# Nanobody variants against a bacterial nucleotidyl transferase domain protein

The target is a bacterial polymerase nucleotidyl transferase domain-containing protein: MNIEELKPQIIERLKFLQPDKIILFGSYAYGTPTKESDIDLFLIKNSNIENIRELKVQAKLKLRDLISKYKIGFDILISSEDFVNSREDYFYKIDILQNGKVIYE

The binder is a nanobody (VHH) with the starting sequence: QVQLQESGGGLVQAGGSLRLSCTTSGFTFSDYAGSWFRQAPGEEREFVGRITAEGSFTRYADSVKGRFTISRDNAKNTFYLQMNSLKTEDTAVYYCAAGRMDGRYDYWGQGTQVTVSS

Computed backbone of the complex, before any changes:
């Protein structure tokens, strides 16, 4: 499976959430993905973020055809930019902000 | 304080079923994907399966596909492993793990023994 082929399809399906950014992280961004790897996505969304759980459900539904076609899972996290920039822990500072690949903004 | 605690292990005859639970606390459960691993004596820890944080996708090792089912209940902060059609080669200590990205397992349980007799 070619991640470059999949990126535009991911973006097209997630635009409806009106994210400010979509960041690819984990093995498909800076690691060595295997056939067992999931695609890790971090969505920056600065407005209408009152119900992150519902937004994740909506994202899952929009990605359903890609999951079925490519037999691959998506791990989706969503937060505001202010929240992410306020974090000092390794995950937000290094895995997301430093090493993540912005694929949409 | 982060805790993961497996339960539901035990002795079962081949062909039988068991359901493992992994109750968690101390972290935002809905942000974490769940994984199950197993380790037989003298062997390396082996991947069993994974469920995404949203629960939208499950993935299994070939050796258990079709027999094991992973699920999660975000209201109860619990991962589950339903094991059907058990075989003696499924005998192992089973561990749950939680992580926020593929290939990283931030937190691990202590393990629960599953023993499958012929």
């Amino acid at each position: 499976m070619n991640i470059e082929e999949l990126k535009p399809q991911i973006i097209e399906r997630l635009k409806f959430l009106q994210p400010d950014k979509i960041i690819l992280f984990g093995s498909y961004a800076y690691g060595t993905p295997t056939k067992e790897s999931d695609i890790d996505l971090f969505l920056i969304k600065n407005s209408n973020i009152e119900n992150i759980r519902e937004l994740k459900v909506q994202a899952k539904l929009k990605l359903r055809d890609l999951i079925s076609k490519y037999k691959i899972g998506f791990d989706i996290l969503i937060s505001s930019e202010d929240f992410v920039n306020s974090r000092e822990d390794y995950f937000y500072k290094i895995d997301i902000l430093q090493n993540g690949k912005v694929i949409y903004e | 304080q982060v805790q993961l605690q497996e339960s539901g292990g035990g002795l079962v005859q081949a062909g039988g079923s068991l359901r493992l639970s992994c109750t968690t606390s101390g972290f935002t459960f809905s942000d974490y994907a769940g994984s199950w691993f197993r380790q037989a004596p003298g062997e390396e820890r082996e991947f069993v399966g994974r469920i995404t944080a949203e629960g939208s996708f499950t993935r299994y090792a070939d050796s258990v596909k079709g027999r094991f089912t992973i699920s999660r209940d975000n209201a109860k902060n619990t991962f589950y492993l339903q094991m059907n059609s058990l075989k003696t080669e499924d005998t192992a200590v089973y561990y749950c793990a939680a992580g926020r990205m593929d290939g990283r397992y931030d937190y691990w349980g202590q393990g629960t023994q599953v023993t499958v007799s012929s």

The target site spans loops, strands and helices. It includes acidic residues (Glu36, Asp38, Asp40, Asp75, Asp95), lysines (Lys56, Lys60) and hydrophobic side chains (Phe25, Ile67, Leu77, Phe91).

Every structure and binding effect described here is computed, not measured. Residues are numbered sequentially along each chain, without an antibody numbering scheme, and CDR1 to CDR3 are the nanobody's binding loops. Each variant mutates the parent sequence, meaning the best binder so far, and is compared with it.

## 1. Glu54Gly

Glu54Gly removes an acidic CDR2 side chain whose contacts are unknown, because the starting design cannot be placed reliably on the target. The variant is predicted to bind worse. Its placement is also uncertain, so no contacts explain the loss.

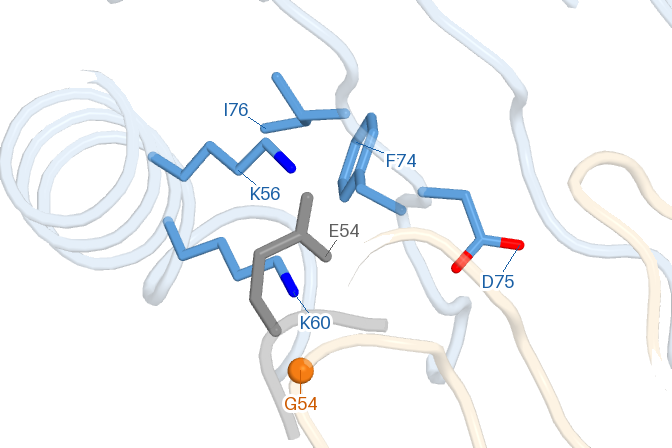
Glu54Gly is shown with the old side chain in gray, the new residue in orange and target residues, including Lys56 and Lys60, in blue. In every panel, a dashed line is a polar contact in that particular model; a bond that most other predictions lack is treated as absent in the text.

## 2. Arg100Tyr

Arg100Tyr exchanges a basic CDR3 residue, also without assignable contacts, for an aromatic one. The mutation is computed to be unfavorable. No dependable binding mode emerges to suggest why, and the starting design remains the parent sequence.

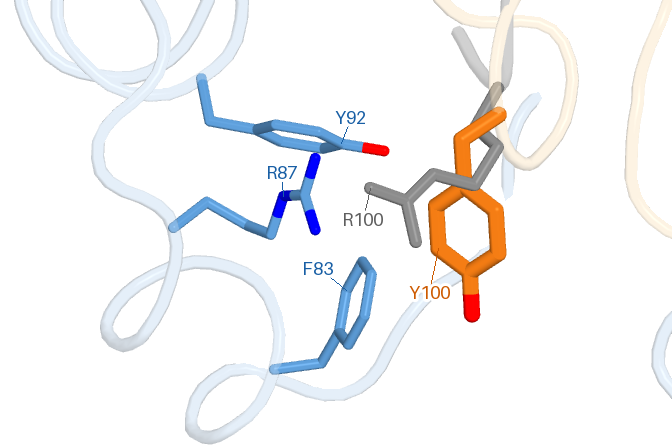
Arg100Tyr appears near target Phe83, Arg87 and Tyr92, with the old binder overlaid on the variant's pose.

## 3. Asp102Ser

Asp102Ser replaces a CDR3 carboxylate, whose partners are undefined, with a small neutral hydroxyl. The result is a predicted gain, and the mutation is carried forward.

The complex now has a well-defined arrangement. Binder Ser102 rests against target Ser37, hydrogen-bonds to the backbone of Asp38, and uses its own backbone to bond to Asp40. An aspartate is probably repelled by this acidic stretch, whereas serine can make polar contacts without adding charge.

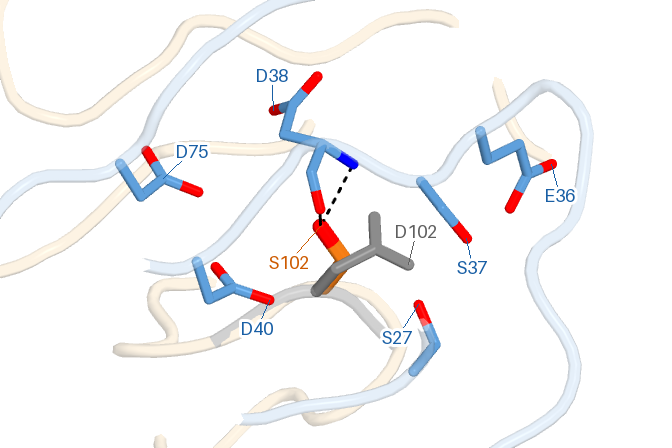
Asp102Ser is shown among target Ser37, Asp38 and Asp40.

## 4. Ser102Gly

Ser102Gly removes the side chain from the residue contacting target Ser37, Asp38 and Asp40. A large predicted loss follows, and the binder's placement becomes uncertain again. Glycine is also uncharged, so avoiding repulsion appears insufficient: serine's hydroxyl or its more restrained backbone probably matters too.

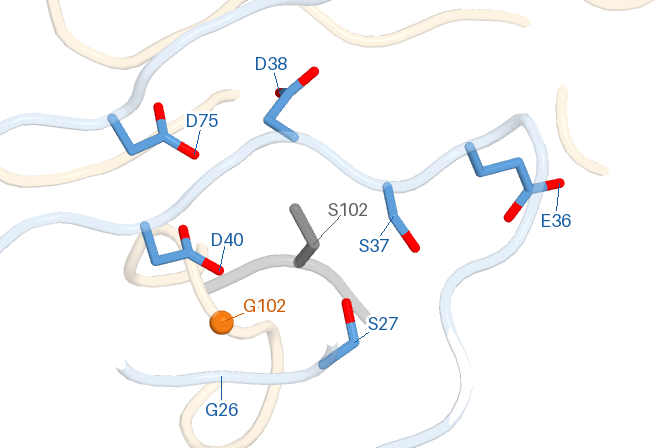
Ser102Gly is overlaid on the parent pose near target Ser37, Asp38 and Asp40.

## 5. Arg50Pro

Arg50Pro changes a CDR2 arginine that forms salt bridges with target Asp38 and Asp75. This variant is predicted to bind far worse and has no reliable position on the target. Proline cannot pair with either carboxylate, and its ring may also distort the local backbone.

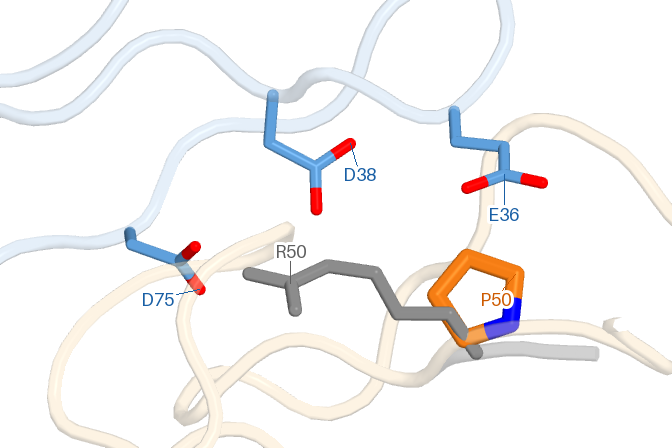
Arg50Pro is overlaid on the parent pose beside target Glu36, Asp38 and Asp75.

## 6. Arg100Tyr

Arg100Tyr is now made in the parent sequence carrying Ser102, where the arginine lies against target Phe91. It is computed to be strongly unfavorable. The resulting model is too uncertain to assign contacts, but a neighboring phenylalanine evidently does not ensure that an aromatic replacement fits.

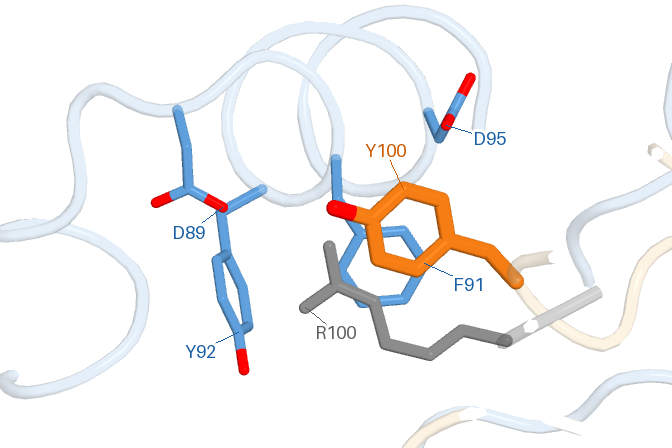
Arg100Tyr is shown with target Asp89, Phe91, Tyr92 and Asp95.

## 7. Thr52Phe

Thr52Phe enlarges a CDR2 residue that sits against target Gly73. The predicted loss is large, and no clear binding mode remains. Contact with glycine implies a close approach to the target backbone, which probably leaves too little room for a phenyl ring.

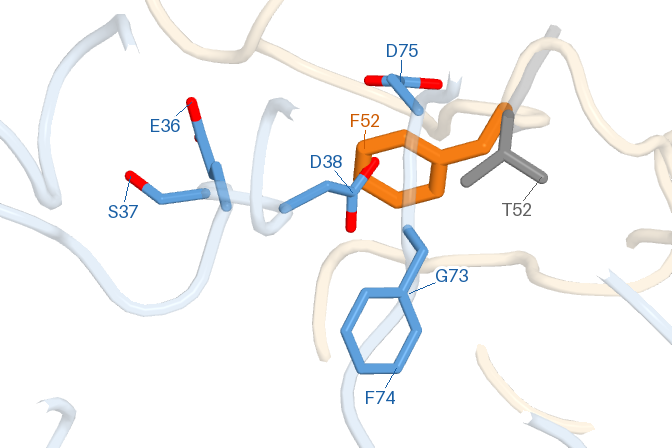
Thr52Phe is overlaid on the parent pose near target Gly73, Phe74 and Asp75.

## 8. Ser56Asp

Ser56Asp adds negative charge at a CDR2 position touching target Lys60. The variant is predicted to bind better and becomes the parent sequence, which now carries Asp102Ser + Ser56Asp.

Binder Asp56 keeps the contact with Lys60 and adds a salt bridge to it. Three hydrogen bonds disappear elsewhere: from the backbones of binder Ser30 and Ala53 to target Lys56 and Asp75, respectively, and from binder Arg59 to the backbone of target Ser37. The new charge pair apparently outweighs them.

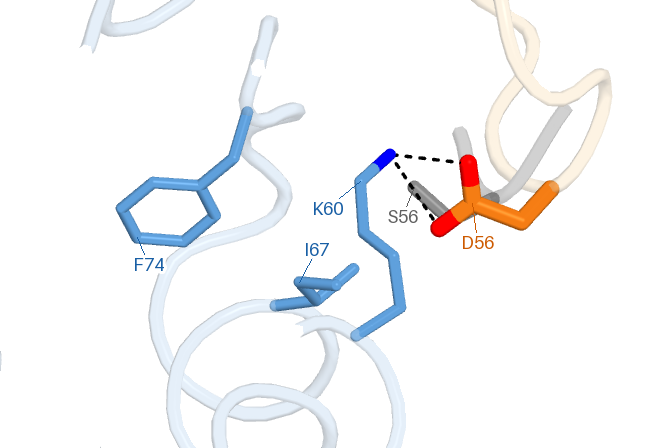
Ser56Asp is shown beside target Lys60, Ile67 and Phe74.

## 9. Glu54Ser

Glu54Ser shortens and neutralizes a residue that lies along target Lys56 and forms salt bridges with both Lys56 and Lys60. The mutation is computed to be unfavorable. Serine touches Lys60 but makes neither bridge. The missing charge probably explains the loss, which occurs even though binder Ala53 regains its backbone hydrogen bond to target Asp75.

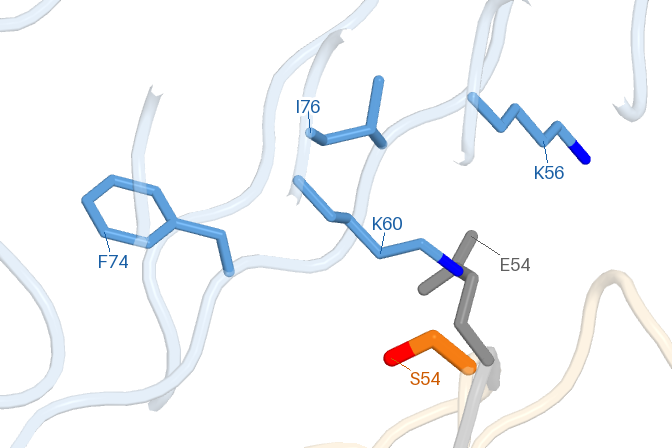
Glu54Ser appears with target Lys56, Lys60, Phe74 and Ile76.

## 10. Glu54Asp

Glu54Asp keeps the charge that pairs with target Lys56 and Lys60 but shortens its reach by one carbon. Predicted binding is essentially unchanged, and the parent sequence retains glutamate.

Aspartate contacts and bridges only Lys60. Meanwhile, binder Thr52 gains contact with target Asp75, and binder Ala53 and Arg59 recover their hydrogen bonds to target Asp75 and Ser37. These additions may offset the missing bridge. Together with the glycine and serine variants, this suggests that charge matters more than length here.

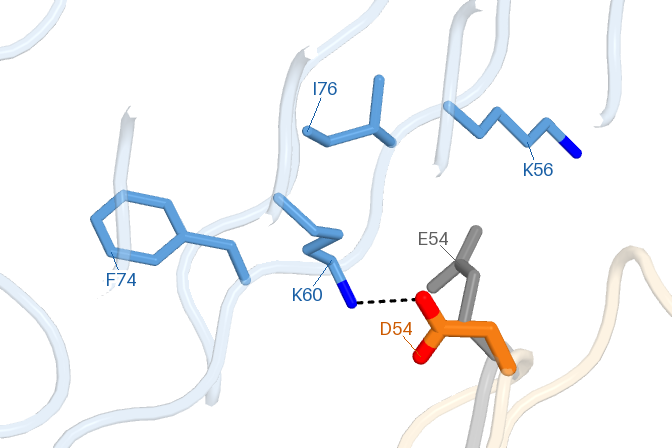
Glu54Asp is shown near target Lys56 and Lys60.

## 11. Met101Phe

Met101Phe alters a CDR3 residue nestled against target Phe25, Asp40 and Asp95. The variant is predicted to bind much worse and cannot be placed with confidence. Both side chains are hydrophobic, so shape is the likely cause: flexible methionine may fit a space that a rigid ring cannot.

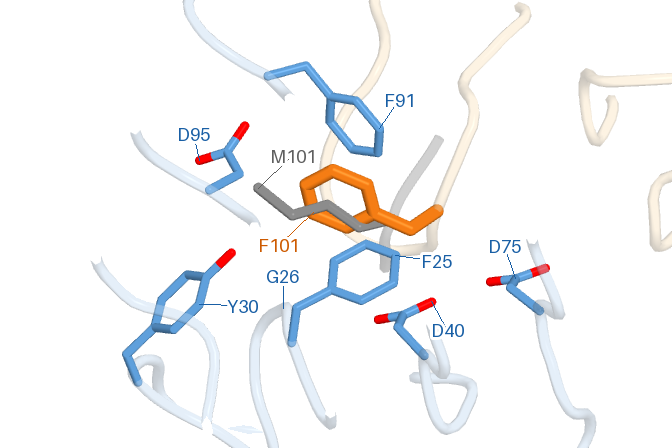
Met101Phe is shown among target Phe25, Asp40, Phe91 and Asp95.

## 12. Arg100Tyr

Arg100Tyr is repeated with binder Asp56 present and the arginine still touching target Phe91. The outcome is a large predicted loss.

This time the contacts can be read. Tyrosine meets target Leu77 and Phe91, but binder Asp31 loses contact with Leu77, and binder Ser102 loses its backbone hydrogen bond to target Asp40. Accommodating the ring may shift CDR3 away from more valuable interactions.

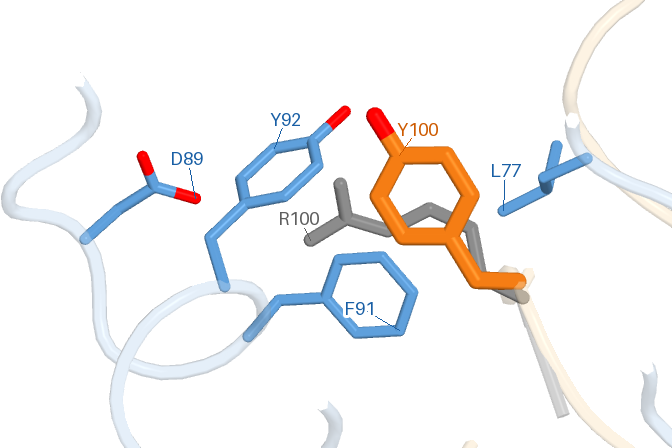
Arg100Tyr appears beside target Leu77, Asp89, Phe91 and Tyr92.

## 13. Ala53Arg

Ala53Arg puts a long, basic side chain at a CDR2 position that only grazes target Asp75. Binding is predicted to be worse.

Arginine contacts target Asp75 and Leu77, forming a salt bridge and a backbone hydrogen bond with Asp75. Binder Thr52 also reaches Asp75, and binder Arg59 bonds to the backbone of target Ser37. However, binder Asp31 loses its salt bridge to target Lys56 and its contact with Leu77, while binder Met101 separates from target Asp40. The added bulk seems to disrupt more than it contributes.

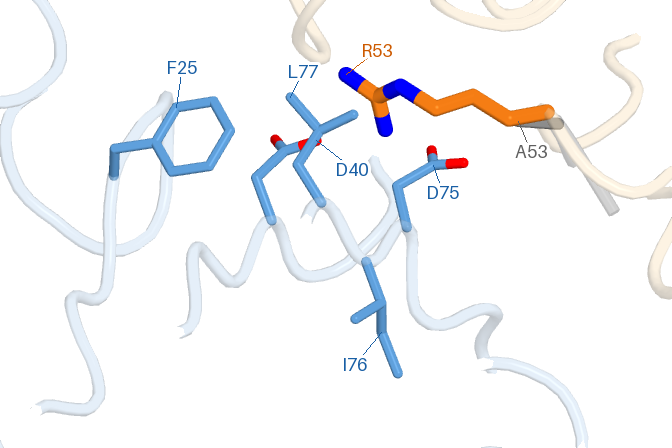
Ala53Arg is shown with target Asp40, Asp75 and Leu77.

## 14. Asp56Arg

Asp56Arg reverses the charge of a binder residue salt-bridged to target Lys60. The mutation is computed to be highly unfavorable, leaving no dependable model of the complex. Repulsion from the lysine would fit the predicted order at this position: acidic aspartate first, neutral serine next and basic arginine last.

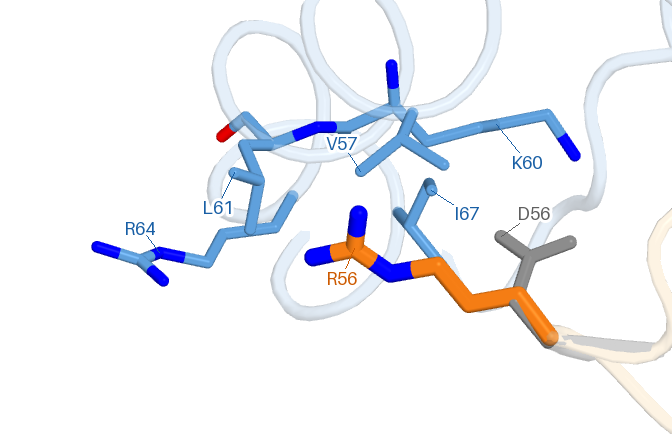
Asp56Arg is overlaid on the parent pose near target Lys60, Leu61 and Arg64.

## 15. Arg50Asn

Arg50Asn substitutes a shorter, neutral amide for the arginine bridging target Asp38 and Asp75. There is a large predicted loss, and the binding mode becomes unclear. Asparagine lacks proline's backbone constraints yet fares similarly, which points to the long, positively charged side chain as the important feature.

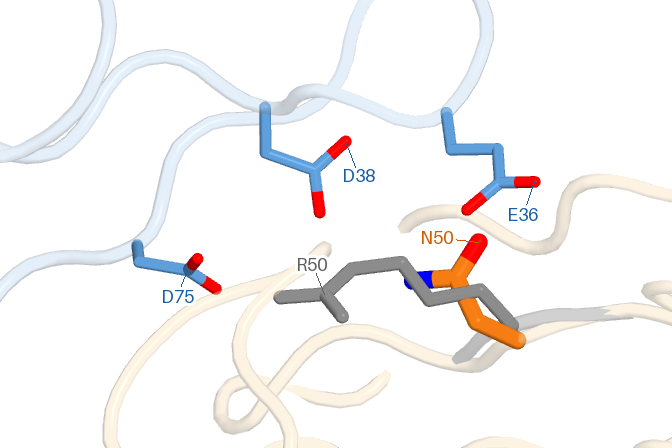
Arg50Asn is overlaid on the parent pose beside target Glu36, Asp38 and Asp75.

## 16. Ala53Gly

Ala53Gly removes the methyl group from a residue in marginal contact with target Asp75. The variant is predicted to bind far better and becomes the parent sequence.

Glycine makes no persistent contact with the target, so direct interactions do not explain the gain. Reduced bulk or greater backbone freedom may let neighboring residues settle more favorably, consistent with glycine ranking above alanine and alanine above arginine.

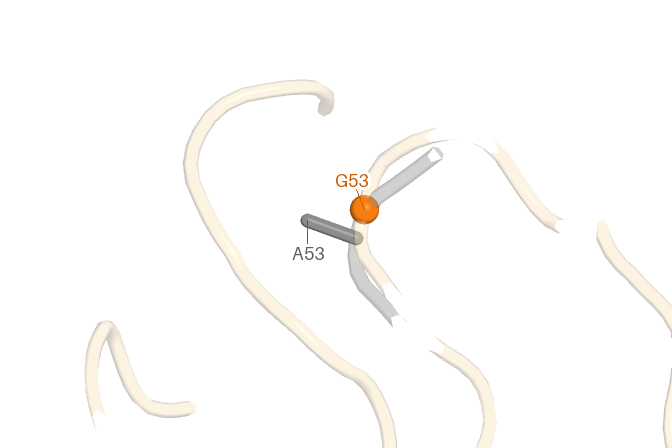
Ala53Gly is shown with no target residue near enough to be drawn.

## 17. Ser102Gly

Ser102Gly is repeated in the parent sequence carrying Gly53. Here serine keeps its earlier contacts with target Ser37, Asp38 and Asp40 and also makes a side-chain hydrogen bond to Asp40. The mutation is computed to be very unfavorable. As before, the binder loses its defined placement, supporting a role for serine in anchoring CDR3.

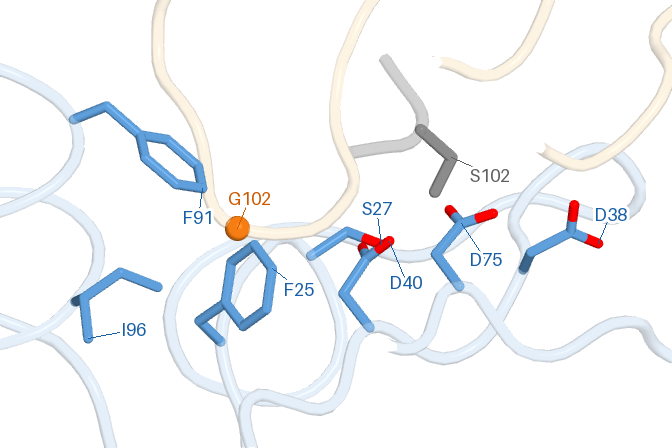
Ser102Gly is overlaid on the parent pose near target Ser27, Asp38 and Asp40.

## 18. Arg100Phe

Arg100Phe replaces an arginine that now rests against both target Leu77 and Phe91. The variant is predicted to bind much worse, and the parent sequence stands.

Phenylalanine preserves both contacts, but binder Ser102 loses its two hydrogen bonds to target Asp40. The resemblance to the tyrosine variant suggests that tyrosine's hydroxyl is not the problem. Either ring shape or the loss of positive charge could be responsible, and these variants do not separate the two.

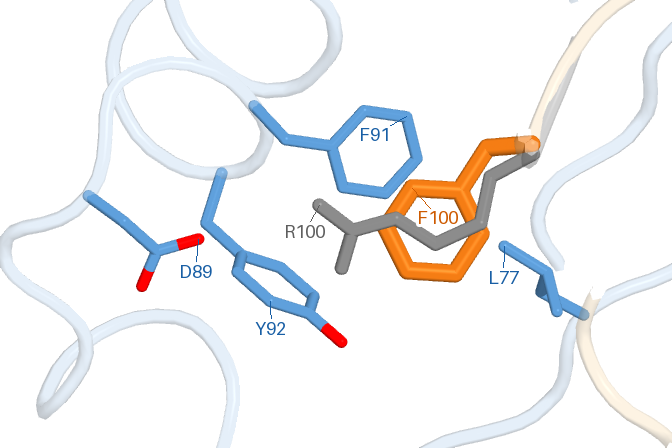
Arg100Phe is shown beside target Leu77, Asp89, Phe91 and Tyr92.

## The best design and what the target favors

The best design carries Ala53Gly + Ser56Asp + Asp102Ser. It has a confidently modelled interface and is predicted to bind far better than the starting design.

Final sequence: QVQLQESGGGLVQAGGSLRLSCTTSGFTFSDYAGSWFRQAPGEEREFVGRITGEGDFTRYADSVKGRFTISRDNAKNTFYLQMNSLKTEDTAVYYCAAGRMSGRYDYWGQGTQVTVSS

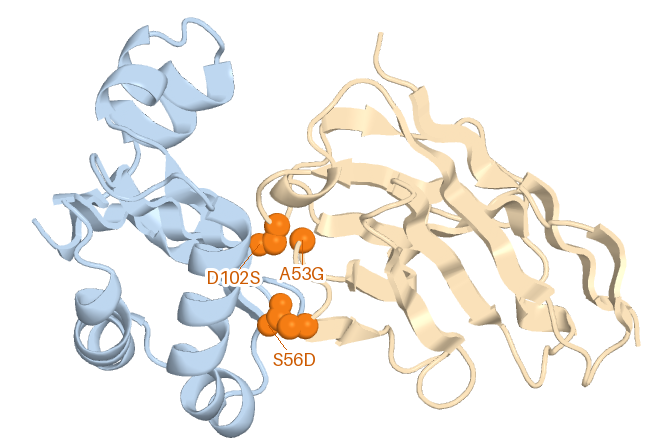
The final complex is shown with the target in pale blue, the binder in pale orange and the side chains that differ from the start as orange spheres.

The predictions favor a binder that matches the target's charges region by region. Acidic residues at binder positions 54 and 56 suit the target's Lys56 and Lys60 patch, with either glutamate or aspartate acceptable at 54. The acidic surface favors arginine at binder position 50, bridging target Asp38 and Asp75, and a neutral, hydrogen-bonding serine at 102, beside target Asp38 and Asp40.

For shape, the predictions favor compact residues in the middle of CDR2, with threonine at 52 and glycine at 53. In CDR3 they favor long, flexible side chains: arginine at 100 against target Leu77 and Phe91, and methionine at 101 against target Phe25, Asp40 and Asp95.

Other binder residues complete the modelled interface, although no variant tests them. Binder Asp31, Arg59 and Arg104 form salt bridges with target Lys56, Asp38 and Asp95, respectively. Binder Phe57 covers target Ile67 and Lys71 through Gly73, and framework Phe47 lies against target Glu36.

In the binder, the predictions disfavor aromatic replacements at 52, 100 and 101, added bulk at 53, neutral residues at 50 or 54, positive charge at 56, and aspartate or glycine at 102. They also caution against judging a mutation by its own contacts alone, since a residue that touches more of the target can cost interactions elsewhere.